# Designing a minibinder against Stage III sporulation protein D

The target is Stage III sporulation protein D from Eubacteriales.

Target sequence: MWKYSNNDEIFNRIIDEGHYIVENRATIRQTAAAFNVSKSTVYKDVTERLTEYNPVLAKDVSKVLAYNKAARYSRGGISTIIKHGNPRKIKTK

Starting binder sequence: PSLIELLKEQVQALGSALIKTHLKNVRAVKELRKTGAGVSPELIDKLERIVAVTHDVQMRMIRKLKREIDELDAEIKALTGEEPDENN

Structure prediction before any mutation:
């Protein structure tokens, strides 16, 4: 059995949550389900803690979360594409 | 201690040391951005990306080594009839 410090385990979980969000365009809810932790824990992990651990990843996560929020407002994604100049697919789930 | 146990200790110690070194590098970039008069933001951004990529590579290597060690530990224990559990 691997003996991790609690700090190392928390660090690794937060990094993994960040990568999961970016790689899957995941919402906070989807990420919480995938890691079996609460939504509030994930939110704090990726909006507060991740900046101290990996600022580059934190910026990428922030963009995904903003994109997912805007996509909930936009049906079909046309206004989002025009405003950001980004031709990415719009996730509606 | 068995060889498997020594390797686990070594890989775990390396992983912890890499996290500590990485966090020192993150803080160093933050300080450079705050106080680095004359250093362009573009150069600081390049350094920040190298810090992040370096850590990603290191963590992937650590996870691969841990997985391979766990697989070997289980295989050895199956051959000797022992449980693959880590508590000696």
């Amino acid at each position: 059995m691997w003996k991790y410090s609690n700090n190392d385990e928390i660090f690794n979980r937060i990094i993994d949550e960040g990568h999961y969000i970016v790689e899957n365009r995941a919402t906070i809810r989807q990420t919480a389900a995938a890691f079996n932790v609460s939504k509030s824990t994930v939110y704090k992990d990726v909006t507060e803690r991740l900046t101290e651990y990996n600022p580059v990843l934190a910026k990428d996560v922030s963009k995904v979360l903003a994109y997912n929020k805007a996509a909930r407002y936009s049906r079909g994604g046309i206004s989002t594409i025009i405003k950001h100049g980004n031709p990415r697919k719009i996730k509606t789930k | 201690p068995s060889l498997i146990e020594l390797l686990k200790e070594q890989v775990q110690a390396l992983g912890s040391a890499l996290i500590k070194t990485h966090l020192k590098n993150v803080r160093a970039v933050k300080e450079l951005r705050k106080t680095g008069a004359g250093v362009s933001p573009e150069l600081i951004d390049k350094l920040e990306r190298i810090v992040a990529v370096t850590h990603d590579v290191q963590m992937r290597m650590i996870r691969k080594l841990k997985r391979e060690i766990d697989e070997l530990d289980a295989e050895i224990k199956a051959l000797t009839g022992e449980e693959p559990d880590e508590n000696n």

Every structure here is computed, and every binding outcome is inferred from those models, with nothing measured.

## 1. Position 18

Substituting L to N at position 18 is expected to leave affinity about the same. Neither side chain on the binder's first helix makes steady contact with the target, so no interaction is traded. The starting design remains the baseline.

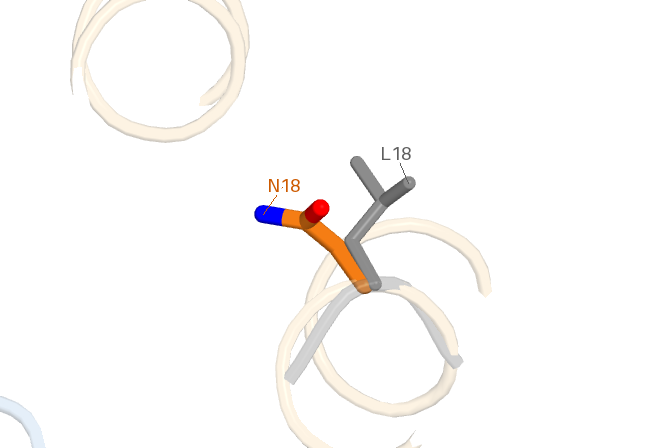
L to N at position 18, with no target residue near enough to draw; close-ups show old side chains in gray, new ones in orange and target residues in blue. These views use one predicted model apiece and draw its polar contacts as dashes; the description keeps to bonds found in a majority of the models.

## 2. Position 66

K to M at position 66, on the second helix, is expected to enhance affinity. Lysine lies against the target's W2 and Y4 and hydrogen-bonds to Y4. Methionine gives up the bond but keeps the packing, and an uncharged, flexible side chain probably suits these aromatic rings better. M66 joins the baseline.

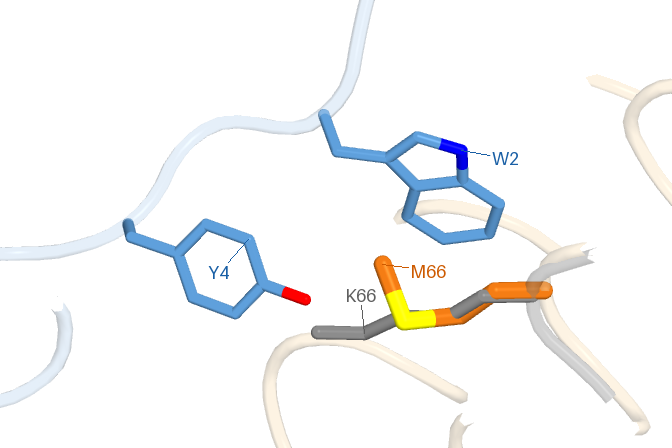
K to M at position 66, with target W2 and Y4.

## 3. Position 48

Expected affinity falls sharply with E to V at position 48. The glutamate, on the second helix, rests against the target's V56, while the variant cannot be placed reliably. Valine's shorter reach and weaker preference for helices may both contribute. E48 stays.

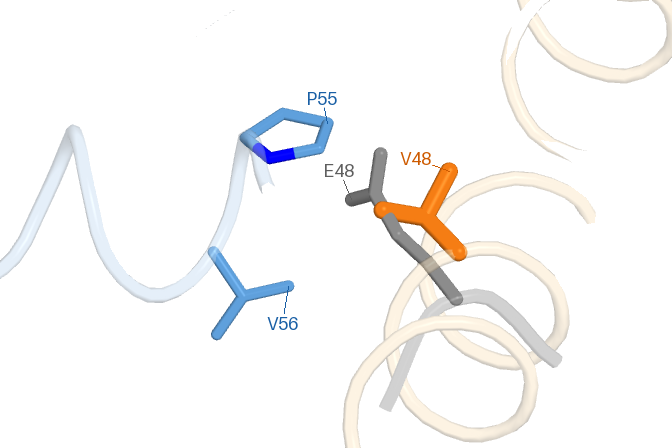
E to V at position 48, with target P55 and V56.

## 4. Position 12

Q to E at position 12 is expected to reduce affinity greatly. From the first helix, glutamine packs against target W2 and K3 and hydrogen-bonds to the K3 backbone. Glutamate keeps the shape and adds a charge, but the resulting complex is too uncertain to show what that disturbs. The baseline holds.

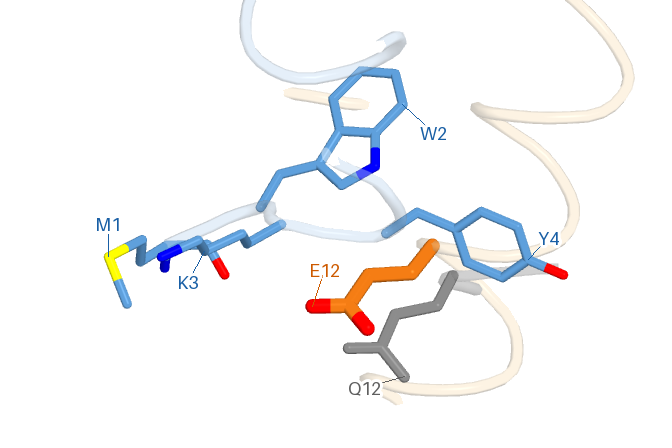
Q to E at position 12, with target M1, W2, K3 and Y4.

## 5. Position 87

A large reduction in affinity is expected from N to D at position 87, and the binding arrangement becomes uncertain. The asparagine sits in the binder's C-terminal tail with no lasting target contact, so the contacts do not explain this. N87 is kept.

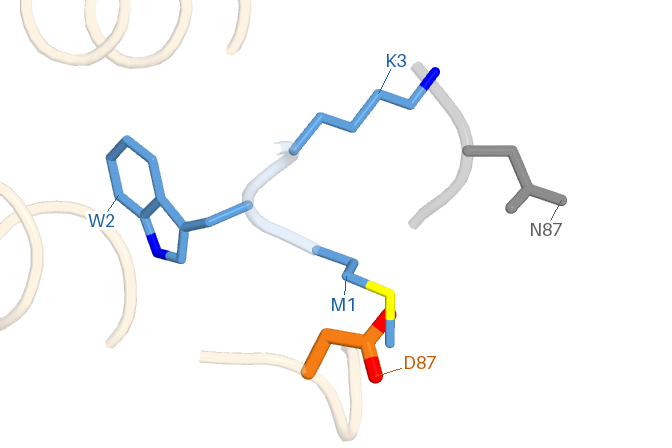
N to D at position 87, overlaid on the earlier pose, with target M1, W2 and K3.

## 6. Position 12

With Q to A at position 12, expected affinity hardly moves. Alanine loses the backbone hydrogen bond and only grazes target W2, K3 and Y4, while binder E48 gains contact with target P55. Glutamine's bond therefore seems dispensable, though the baseline keeps Q12.

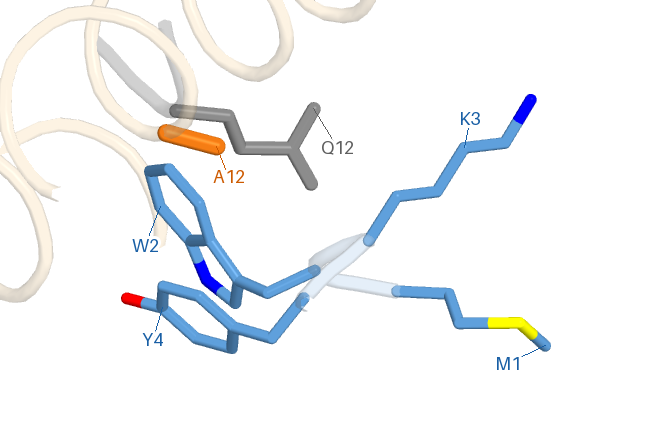
Q to A at position 12, with target M1, W2, K3 and Y4.

## 7. Position 49

R to Q at position 49 is expected to reduce affinity substantially. The arginine, on the second helix, only brushes target V56, and the variant has no dependable placement. So light a contact hardly accounts for the drop. R49 remains.

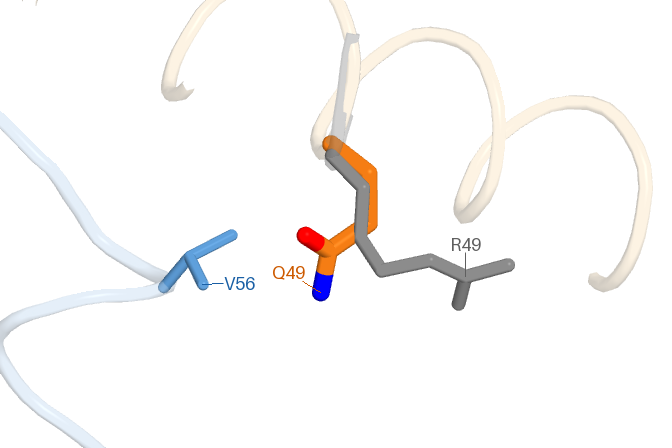
R to Q at position 49, with target V56.

## 8. Position 86

For E to L at position 86, affinity is expected to fall steeply. This puts a hydrophobic residue in the polar tail, and the model no longer settles on a complex. The glutamate has no steady target contact to lose, leaving the cause unclear. The baseline is unchanged.

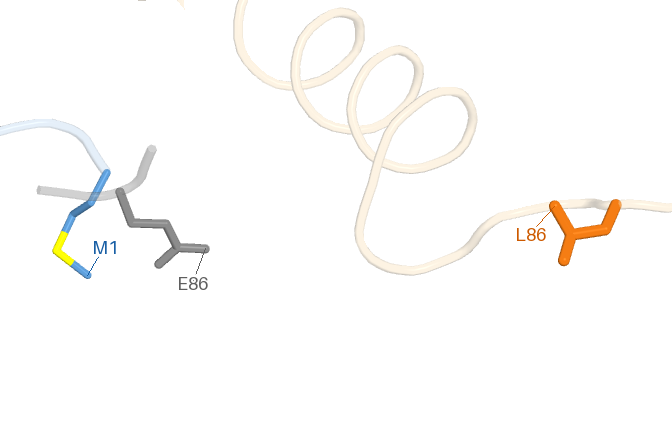
E to L at position 86, overlaid on the earlier pose, with target M1.

## 9. Positions 66 and 86

Together, M to K at position 66 and E to D at position 86 are expected to reduce affinity. Lysine regains its hydrogen bond to target Y4 and still meets W2, but loses methionine's packing on Y4. Neither acid at 86 engages the target. Step 2 suggests the lysine is responsible, although D86 is not tested alone. Both are dropped.

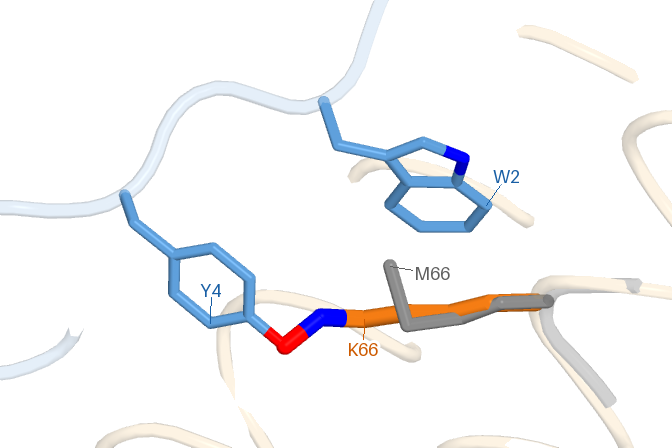
M to K at position 66, with target W2 and Y4.

## 10. Position 16

S to K at position 16 is expected to reduce affinity severely. The small serine on the first helix hydrogen-bonds to target D8. Lysine could in principle pair with that acid, yet no credible pose emerges, perhaps because it is too long for the space. S16 stays.

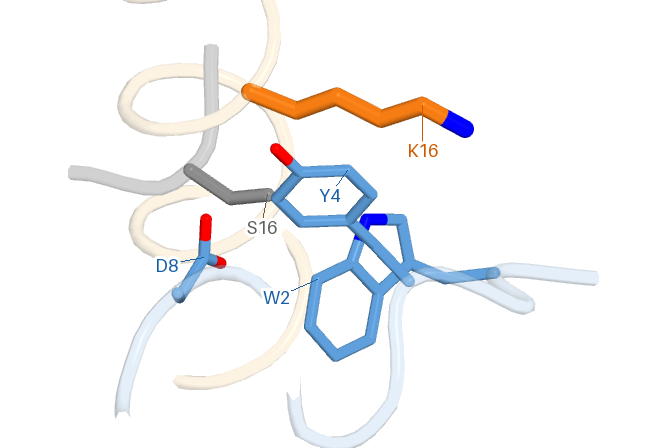
S to K at position 16, with target W2, Y4 and D8.

## 11. Position 87

No real change in affinity is expected from N to K at position 87. Like asparagine, lysine forms no persistent target contact from the tail. The contacts cannot say why it is tolerated when aspartate is not, and the baseline stands.

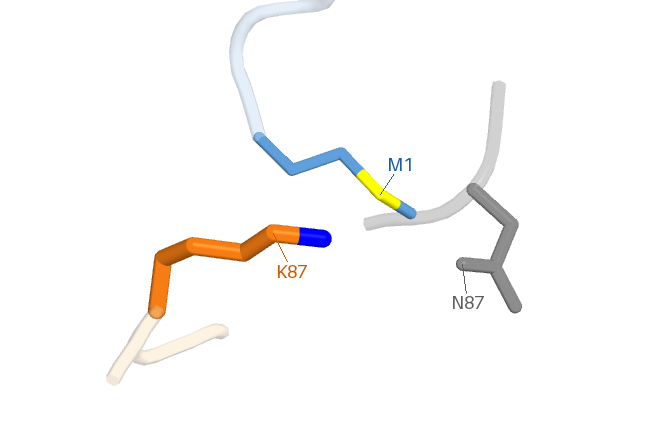
N to K at position 87, with the old binder overlaid on the new pose and target M1 drawn.

## 12. Positions 56 and 63

Combining D to E at position 56 with R to S at position 63 is expected to reduce affinity greatly. On the second helix, D56 hydrogen-bonds to target H19, and R63 forms a salt bridge with target D16. The variant's placement is unreliable. Serine cannot replace that salt bridge and a longer acid may fit H19 poorly, but the effects cannot be separated. Neither is kept.

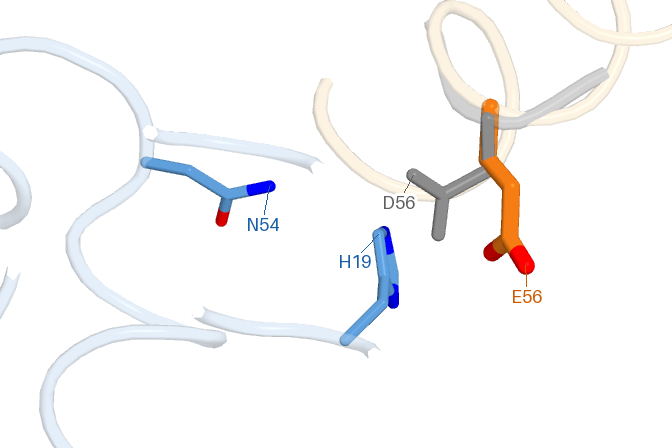
D to E at position 56, overlaid on the earlier pose, with target H19 and N54.

## 13. Positions 6 and 15

L to E at position 6 and G to D at position 15 are jointly expected to enhance affinity. Both lie on the first helix, where neither original residue holds a target contact. E6 makes none either, but D15 packs against target Y4 and hydrogen-bonds to it, and binder E48 gains contact with target P55. The Y4 interaction is a plausible contributor, though neither substitution is isolated. Both enter the baseline.

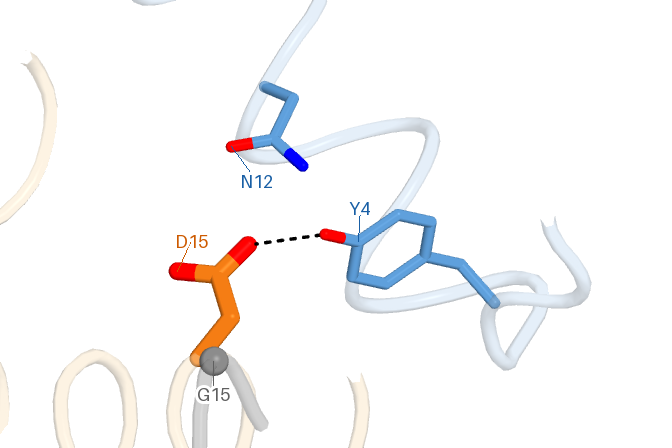
G to D at position 15, with target Y4 and N12.

## 14. Position 24

Affinity is expected to rise with K to E at position 24. Neither residue on this part of the first helix engages the target, and binder D15 even loses its packing on target Y4 while keeping the hydrogen bond. The contacts do not explain the gain, which might reflect the binder's altered charge. E24 is carried forward.

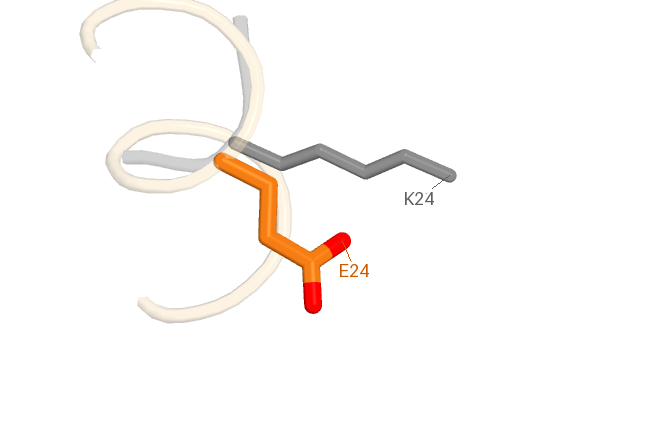
K to E at position 24, with no target residue near enough to draw.

## 15. Position 49

R to E at position 49 leaves expected affinity essentially level. Glutamate skims target V56 much as arginine does. This baseline evidently needs no positive charge here, which cautions against blaming step 7 on charge alone. R49 is retained.

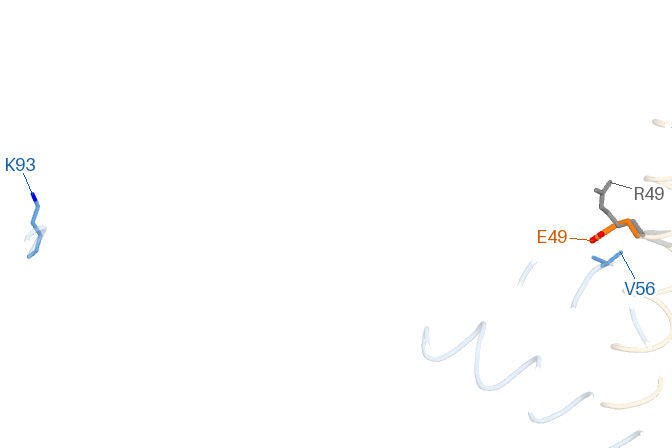
R to E at position 49, with target V56 and K93.

## 16. Position 12

On the present baseline, Q to E at position 12 is expected to make little difference to affinity. Glutamate preserves the packing on target W2 and K3 and the bond to the K3 backbone, though binder D15 loses its bond to target Y4. The contrast with step 4 suggests that the effect depends on the rest of the binder. Q12 stays.

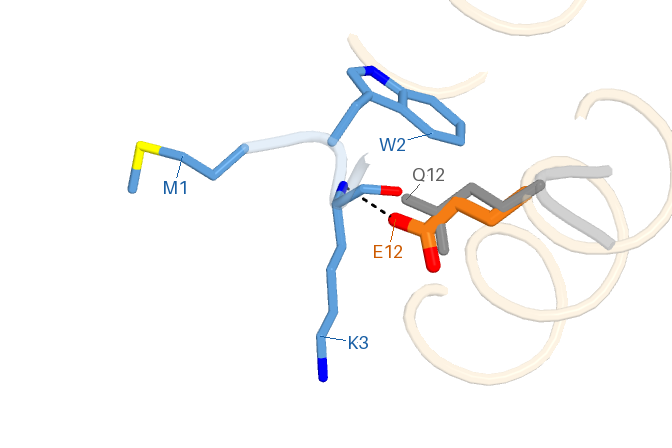
Q to E at position 12, with target M1, W2 and K3.

## 17. Position 19

I to K at position 19 is expected to keep affinity roughly steady. Isoleucine, on the first helix, packs against target D8 and F11. Lysine keeps the F11 contact, presumably through its carbon chain, and hydrogen-bonds to target N12. Meanwhile, binder D15 and S16 lose their bonds to target Y4 and D8, so gains and losses may cancel. The baseline keeps I19.

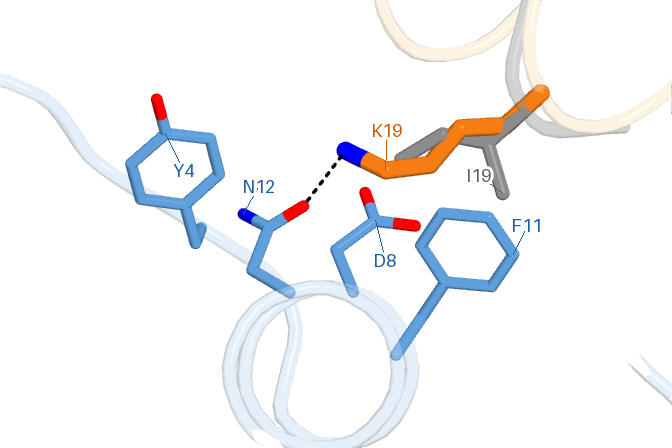
I to K at position 19, with target Y4, D8, F11 and N12.

## 18. Positions 8 and 59

Pairing K to E at position 8 with M to G at position 59 is expected to reduce affinity markedly. On the first helix, E8 keeps lysine's contact with target W2 and adds M1, while binder D15 regains packing on target Y4. On the second, glycine loses methionine's packing against target I15, and binder R63 loses its salt bridge to target D16. Glycine, which also tends to destabilize helices, is the likelier cause but is not tested alone. Both are discarded.

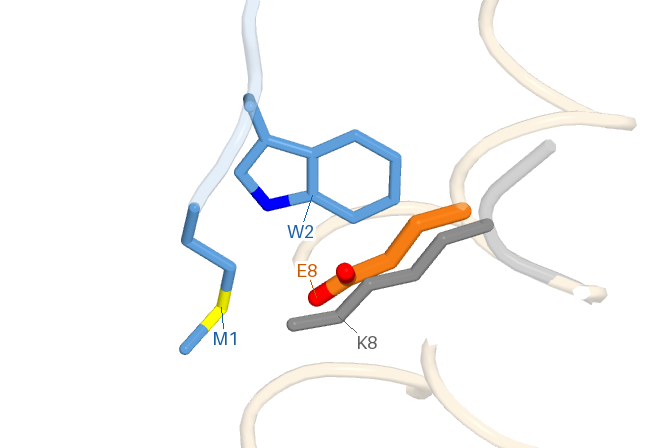
K to E at position 8, with target M1 and W2.

## 19. Positions 18 and 63

Expected affinity declines with L to F at position 18 plus R to K at position 63. Position 18 still has no steady target contact, and lysine maintains the salt bridge to target D16. Binder D15 gains packing on target Y4, while E48 loses it on target P55. These shifts do not single out either substitution, and neither is adopted.

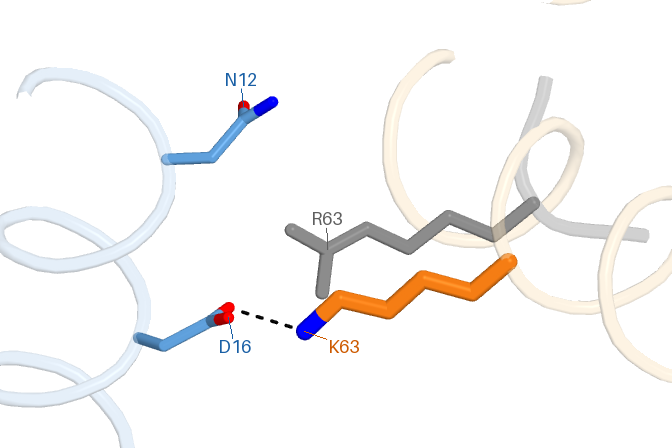
R to K at position 63, with target N12 and D16.

## What this target wants

The best design comes from step 14 and carries E6, D15, E24 and M66. It has a confidently modelled interface and is expected to bind far more strongly than the start.

Final binder sequence: PSLIEELKEQVQALDSALIKTHLENVRAVKELRKTGAGVSPELIDKLERIVAVTHDVQMRMIRKLMREIDELDAEIKALTGEEPDENN

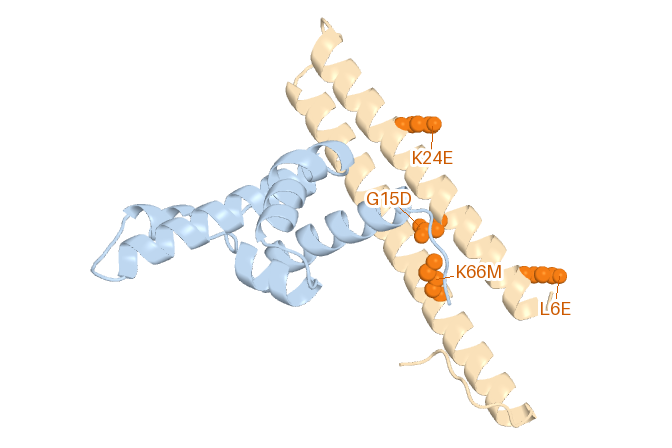
The final complex, with the target in pale blue, the binder in pale orange and substituted side chains as orange spheres.

The predictions favor enclosing the target's N-terminal aromatics. Binder K8, V11, Q12, M66, I69 and D70 surround W2, while M66 and D15 meet Y4. At position 66, nonpolar packing is preferred to a charged hydrogen-bond donor.

Along the target's helices, the models favor side chains with nonpolar surface: binder I19, H22, L23 and H55 against F11, M59 against I15, and V26, E48 and A52 against P55 and V56. Polar pairs complete the interface, with binder S16 meeting target D8, R63 meeting D16, D56 meeting H19, K30 meeting E52 and E48 meeting K59.

The predictions argue against lysine at 16 and valine at 48. Less certainly, since they come with other substitutions, they disfavor glycine at 59 and changes at 56 or 63. Positions 12, 19 and 49 accept some alternatives, though results at 12 and 49 vary with the residue or baseline. Even positions without steady contacts, such as 24, 86 and 87, can shift predicted affinity, so changes there need checking too.